# A nanobody interface on 5-carboxymethyl-2-hydroxymuconate Delta-isomerase

The target is 5-carboxymethyl-2-hydroxymuconate Delta-isomerase from Thiomicrorhabdus, possibly a single domain of it. The site combines helical surface with neighbouring loops, and the binder is a nanobody (VHH).

Target sequence: MPHIILEYSQDTIPDNVVKTMVSSAYDAVKSTGLFDEANLKVRAHPVTHYQLGLLDCGFIHVMCRIHSGKTDEQKRLLTQTVLKNLEGLFKGSVVITVEVVDMDKSTYAKALVSGES

Starting nanobody: QVQLQESGGGSVQAGGSLRLSCVASGSTDNVFLIDWYRQAPGKQRELVAGIFVNGETKYGDFVKGRFTISRDNAKNTVYLQMDSLKPEDTAVYYCAAGKFLRGGKTERYWGHGTQVTVSS

The two are predicted to dock like this:
Amino acid sequence: MPHIILEYSQDTIPDNVVKTMVSSAYDAVKSTGLFDEANLKVRAHPVTHYQLGLLDCGFIHVMCRIHSGKTDEQKRLLTQTVLKNLEGLFKGSVVITVEVVDMDKSTYAKALVSGES
Amino acid sequence: QVQLQESGGGSVQAGGSLRLSCVASGSTDNVFLIDWYRQAPGKQRELVAGIFVNGETKYGDFVKGRFTISRDNAKNTVYLQMDSLKPEDTAVYYCAAGKFLRGGKTERYWGHGTQVTVSS
């Protein structure tokens, strides 16, 4: 099931925009039509210690962890759609990267733990 | 470098409406976010609403659909429509702008604020 994980430069990306980054990535993934929305999980992690090569800017890196079996075209649609939505939030110096990581479906486990009787 | 001027504040009875305006001027290149904050006496400043350069919006949890942020790019103006006002909404409302600087850091510019008073 898709796990969408954003890592971002905490010292450059203001904390008050992070919730919108999460919802923007969520909407991007949903809009591709590639996944059941009920399985979509999006989260963001602040990064406090980092070094970029010759770039003097902030960063957002998105790892789209999905079950194996999507085609290269489907993966490209996913990464390009997520990139487009996130870049639209900003006007300034932020490098944004998005990748797909295939997860082995045969070793994936999931459970819903409900408190309802 | 970015100047923000709020207007539209005032006094209103509970249940009433106000529309705040924020006009941005100066070096507005690389402004990616214009938002509203409020601060009541003795309280911390809190997010009310924000609008991103692509038109996406965000709202503080207490808003619960009562306020709407919008933008008129031709007038370089951001509006906050406040409906169903409550005495708890009494505060100074500040317009703020988020701008990227060299090195990817951000800088925040603040207006002087406009008073909103809601009486029961």

Residues are numbered sequentially along each chain, without an antibody numbering scheme. All structures here are computer models, and the effects on binding are predicted from them rather than measured.

Every mutation is in the binder. Each mutant is built on, and compared with, the best design so far, called the incumbent. The first incumbent is the starting nanobody, which cannot be placed reliably on the target.

## Positions in CDR2 and CDR3

Phe52Leu, in CDR2, is predicted to be damaging. A smaller aliphatic side chain replaces the aromatic ring, but neither design docks convincingly, so no contact explains the result.

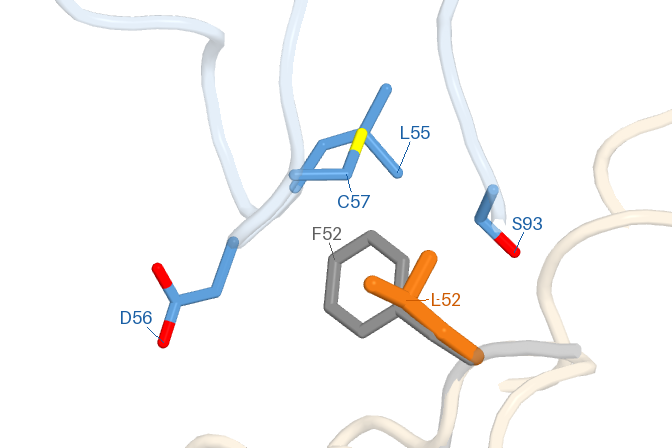
Phe52Leu with the old binder laid onto the new pose, showing the old side chain in gray, the new in orange and target Leu55, Asp56, Cys57 and Ser93 in blue. Throughout, dashed lines are the polar contacts of just the one model drawn; a bond that most other predictions lack is treated as absent in the text.

Phe52His also scores below the incumbent. Histidine keeps a ring but is smaller and more polar, and the pose stays uncertain.

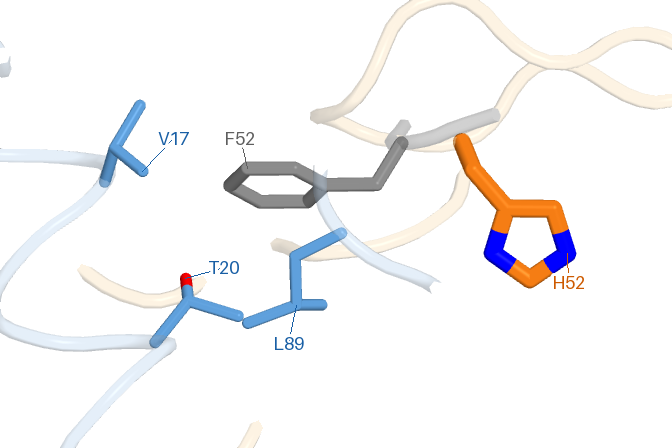
Phe52His with target Val17, Thr20 and Leu89.

For Phe52Gly, the predicted effect is negative. Removing the side chain gives up hydrophobic surface and loosens the backbone, though there is still no dependable pose to interpret.

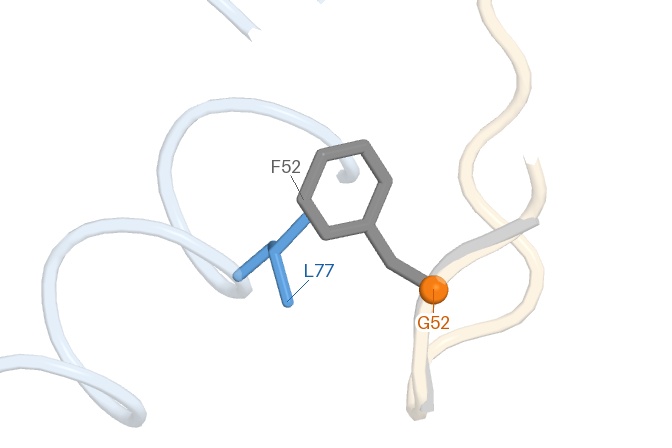
Phe52Gly with target Leu77, the old binder laid onto the new pose.

Lys58Ile, also in CDR2, is predicted to diminish binding. Exchanging a positive charge for a branched hydrocarbon leaves the placement unresolved.

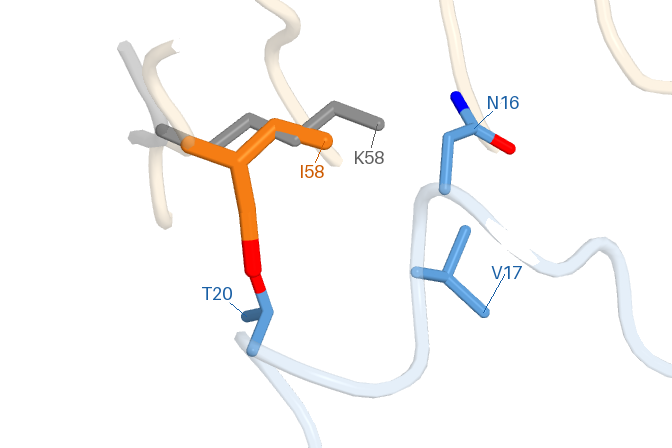
Lys58Ile with target Asn16, Val17 and Thr20.

Leu101Thr, in CDR3, is predicted to be harmful. Threonine is smaller and more polar, but again no reliable contacts show why that matters. The starting design remains the incumbent.

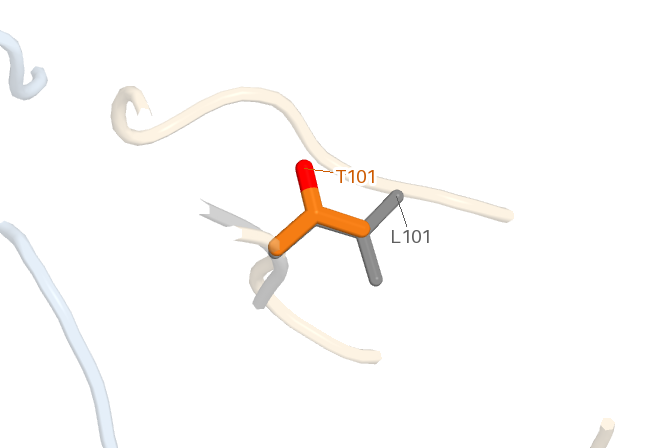
Leu101Thr, with no target residue near enough to draw.

Lys58Gln scores far above the incumbent and replaces it. The nanobody now settles into a defined pose, with Gln58 hydrogen bonding to target Thr20. Isoleucine also removed the charge and did not help, so the likely benefit is the amide, which can both donate and accept hydrogen bonds.

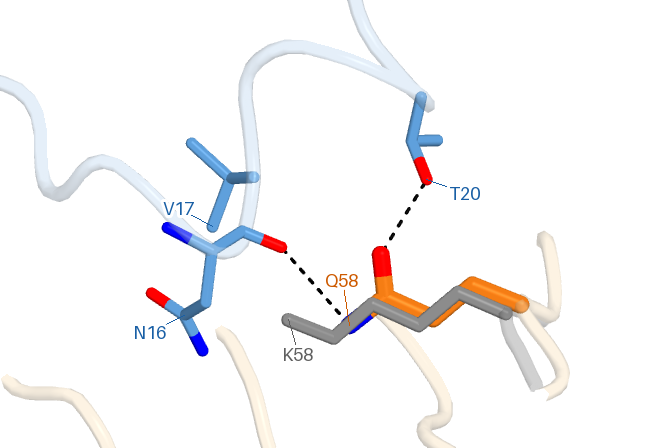
Lys58Gln with target Asn16, Val17 and Thr20.

## CDR3 and the target surface around Thr12

Thr106Ser is predicted to be advantageous and is carried forward. Both residues hydrogen bond to the backbone of target Thr12 and rest against target Pro14, so the local contacts do not explain the gain. Elsewhere, binder Phe100 comes to lie against target Ser93, which may reflect a small shift of CDR3.

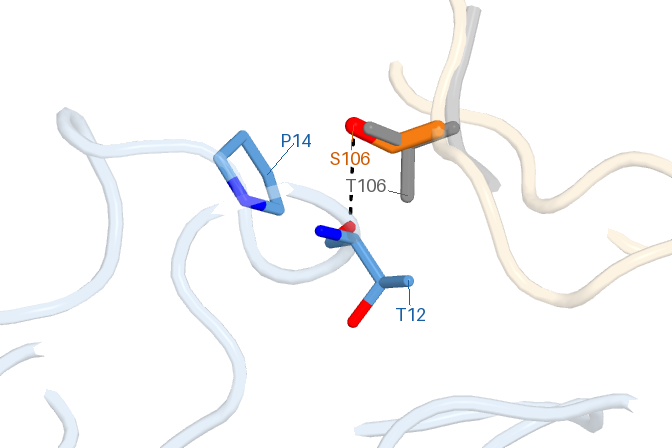
Thr106Ser with target Thr12 and Pro14.

Gly104Asn is predicted to be severely damaging. The glycine grazes target Thr12, Asp56, Cys57, Gly58 and Ser93, whereas asparagine only brushes Asp11 and Thr12. Binder Phe100 also loses its contact with target Ser93. Glycine probably allows a close approach or a backbone turn that a side chain disrupts.

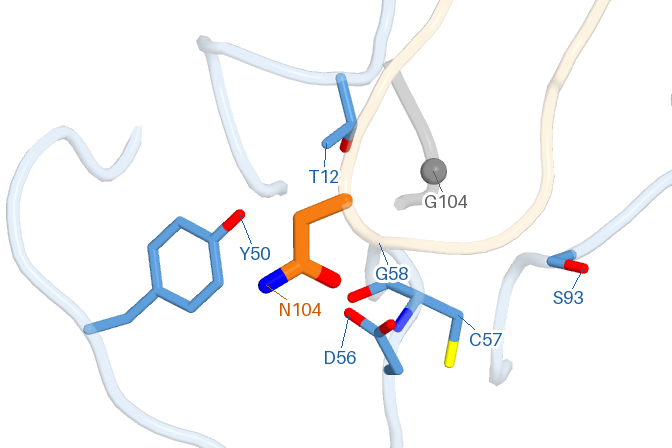
Gly104Asn with target Thr12, Tyr50, Asp56, Cys57, Gly58 and Ser93.

## The helical face and the flanking loops

Glu56Gly, in CDR2, scores far below the incumbent, and the pose becomes unreliable. The glutamate sits uncomfortably near the like charge of target Asp27, but it also leans on target Leu89. Losing that packing and making the loop more flexible apparently cost more than relieving the repulsion gains.

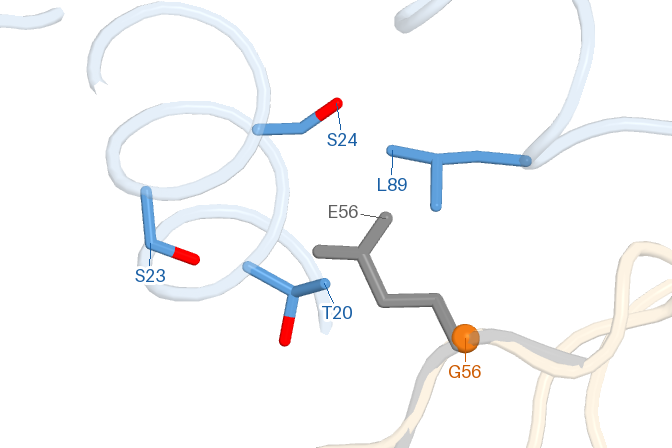
Glu56Gly with target Thr20, Ser23, Ser24 and Leu89.

For Asp29Trp + Gly104Gln + Arg108Asn, the predicted effect is strongly negative. In CDR1, position 29 gives up a backbone hydrogen bond to target Lys91 for a glancing contact. In CDR3, Gln104 only skims target Thr12, and the shorter Asn108 loses the arginine's hydrogen bond to target Asn16. Binder Phe32 does gain contact with target Val17. The blame cannot be divided, although the result agrees with a preference for glycine at 104.

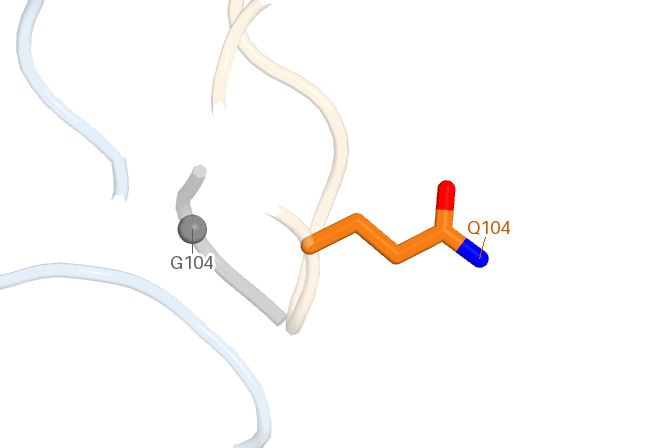
Gly104Gln, the old binder laid onto the new pose, with no target residue near enough to draw.

Glu56Arg is predicted to boost binding and gives the new incumbent. The like-charge pairing with target Asp27 becomes a salt bridge. The long side chain keeps the contact with target Leu89, extends along Thr20 and Ser24, and hydrogen bonds to Ser23. Read alongside Glu56Gly, this suggests that the position benefits from both reach and positive charge.

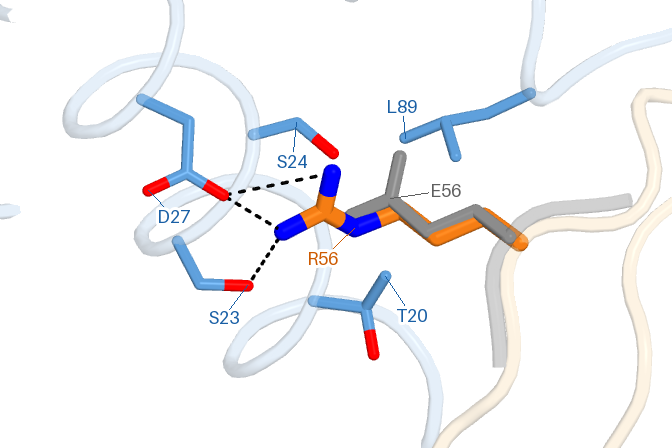
Glu56Arg with target Thr20, Ser23, Ser24, Asp27 and Leu89.

Phe52Met is predicted to be very harmful. In the incumbent, the phenylalanine ring nestles against target Val17, Thr20 and Leu89, while with methionine no trustworthy pose remains. Methionine and the earlier leucine are both hydrophobic, so this patch seems to need the ring's broad, rigid shape as well.

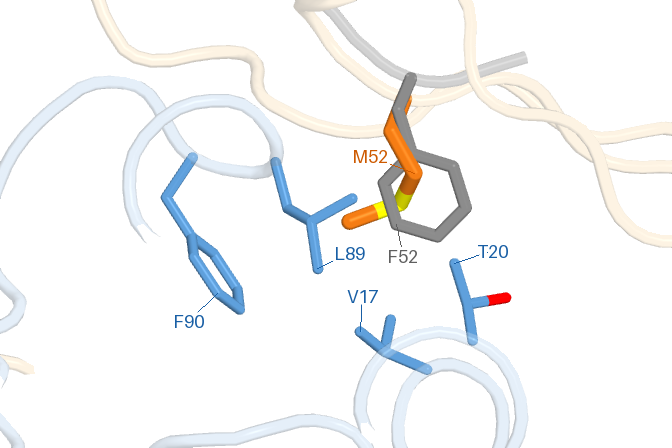
Phe52Met with target Val17, Thr20, Leu89 and Phe90.

## CDR1, CDR3 and the region of Pro14 to Val17

Gly98Leu + Gly103Arg, both in CDR3, is predicted to be tolerated, scoring about level with the incumbent, which stays. Leu98 reaches target Pro14, where glycine made no lasting contact. Gly103 only grazed target Asp56 and Cys57, and Arg103 lies against Asp56 without forming a salt bridge.

Binder Phe32, Arg56 and Phe100 gain packing with target Val17, Ser23 and Val94, respectively. However, binder Phe32 and Ser106 lose their packing on target Pro14, and binder Tyr37 loses its hydrogen bond to target Asn16. The gains and losses plausibly cancel.

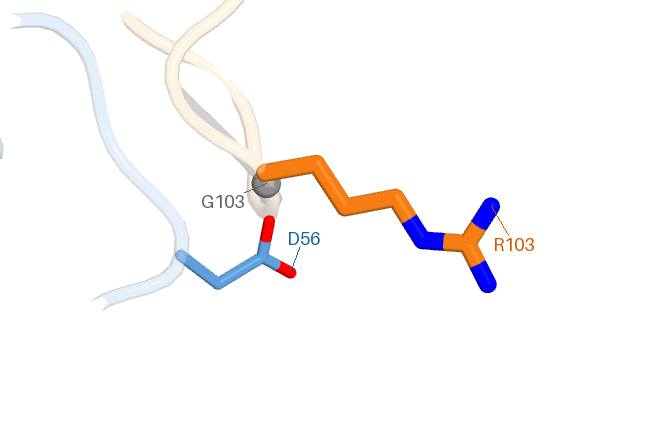
Gly103Arg with target Asp56.

Asp35Glu + Leu101Gly scores above the incumbent, and both mutations are kept. In CDR1, the longer Glu35 preserves the hydrogen bond to target Asn16. In CDR3, Gly101 gives up only a faint contact with target Ser93.

Around them, binder Gln58 gains a hydrogen bond to target Asn16, the backbone of binder Asp29 bonds to target Lys91, and binder Phe100 meets target Val94. Three binder-to-target contacts listed next disappear: Phe32 with Pro14, the Tyr37 hydrogen bond to Asn16, and the Asp61 salt bridge to Lys19. The interface appears to reseat itself, and neither mutation can be credited alone.

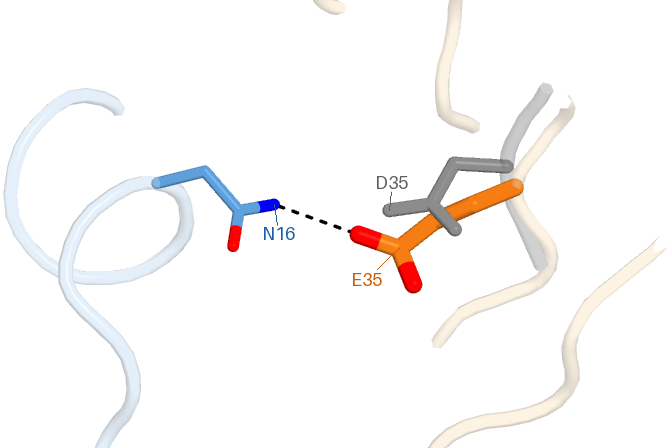
Asp35Glu with target Asn16.

Leu33Phe, in CDR1, is predicted to diminish binding. Leucine lightly touches target Asn16 and Val17. The ring presses more fully on Val17, but binder Gln58 loses its hydrogen bond to Asn16. The added bulk may disturb a polar arrangement worth more than the new packing.

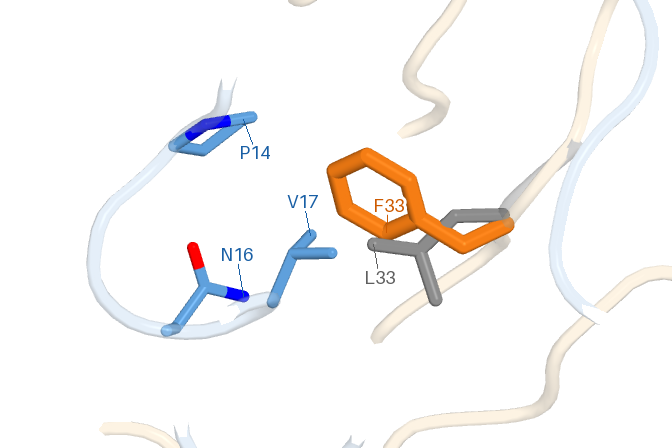
Leu33Phe with target Pro14, Asn16 and Val17.

Asn30Gln + Gly98Leu + Ser106Thr is predicted to be helpful and becomes the incumbent. In CDR1, Asn30 only skirts target Lys91 and Gly92, while the longer Gln30 hydrogen bonds to the Gly92 backbone. Leu98 adds light contact with target Pro14 and Val17. Position 106 returns to threonine, still bonding to the backbone of target Thr12 and resting on Pro14. The new hydrogen bond is a plausible source of the gain, but no mutant isolates it.

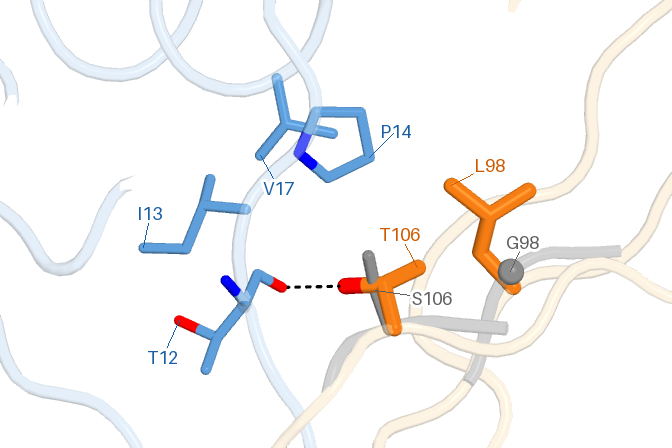
Ser106Thr and Gly98Leu with target Thr12, Ile13, Pro14 and Val17.

## CDR2 at Val17, Thr20 and Leu89

Phe52Asn scores far below the incumbent, and the model no longer places the nanobody with any certainty. A small polar amide is presumably a poor substitute for the ring that covers target Val17, Thr20 and Leu89.

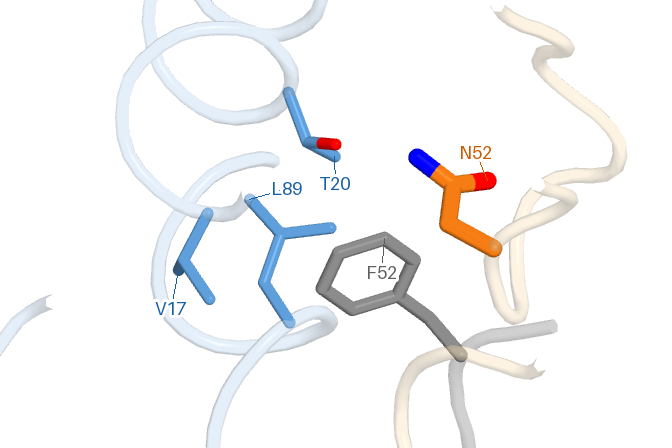
Phe52Asn with target Val17, Thr20 and Leu89.

## The whole interface

The best design overall carries Asn30Gln + Asp35Glu + Glu56Arg + Lys58Gln + Gly98Leu + Leu101Gly relative to the start. It scores far above the starting nanobody, and its interface is predicted with confidence.

Final nanobody: QVQLQESGGGSVQAGGSLRLSCVASGSTDQVFLIEWYRQAPGKQRELVAGIFVNGRTQYGDFVKGRFTISRDNAKNTVYLQMDSLKPEDTAVYYCAALKFGRGGKTERYWGHGTQVTVSS

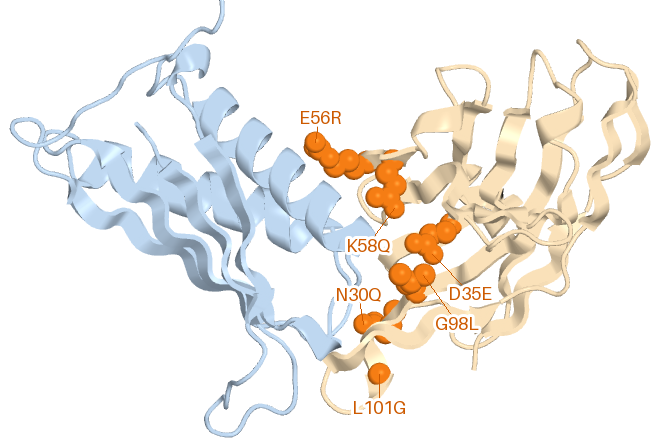
The final complex, with the target in pale blue, the binder in pale orange and side chains that differ from the start as orange spheres.

The predictions favor an interface centred on CDR2. Binder position 52 prefers phenylalanine against target Val17, Thr20 and Leu89, and every substitute tried scores lower. Position 56 prefers a long, positive arginine that reaches target Asp27. Position 58 prefers glutamine, whose amide bonds to target Asn16 and Thr20.

Target Asn16 is a polar hub, also taking hydrogen bonds from binder Glu35 and Arg108, with framework Leu47 alongside. The target stretch from Gly88 to Val94 receives packing from binder Phe32, Val53 and Phe100, and its backbone bonds to binder Gln30 and Asn54. At binder position 106, serine or threonine can engage the backbone of target Thr12. These supporting roles rest mostly on modelled contacts rather than isolated mutations.

The predictions argue against replacing binder Phe52, placing glutamate or glycine at 56, using lysine or isoleucine at 58, adding a side chain at Gly104, or enlarging Leu33 to phenylalanine. They favor close packing around target Leu89 that leaves the hydrogen bonds to target Asn16 intact.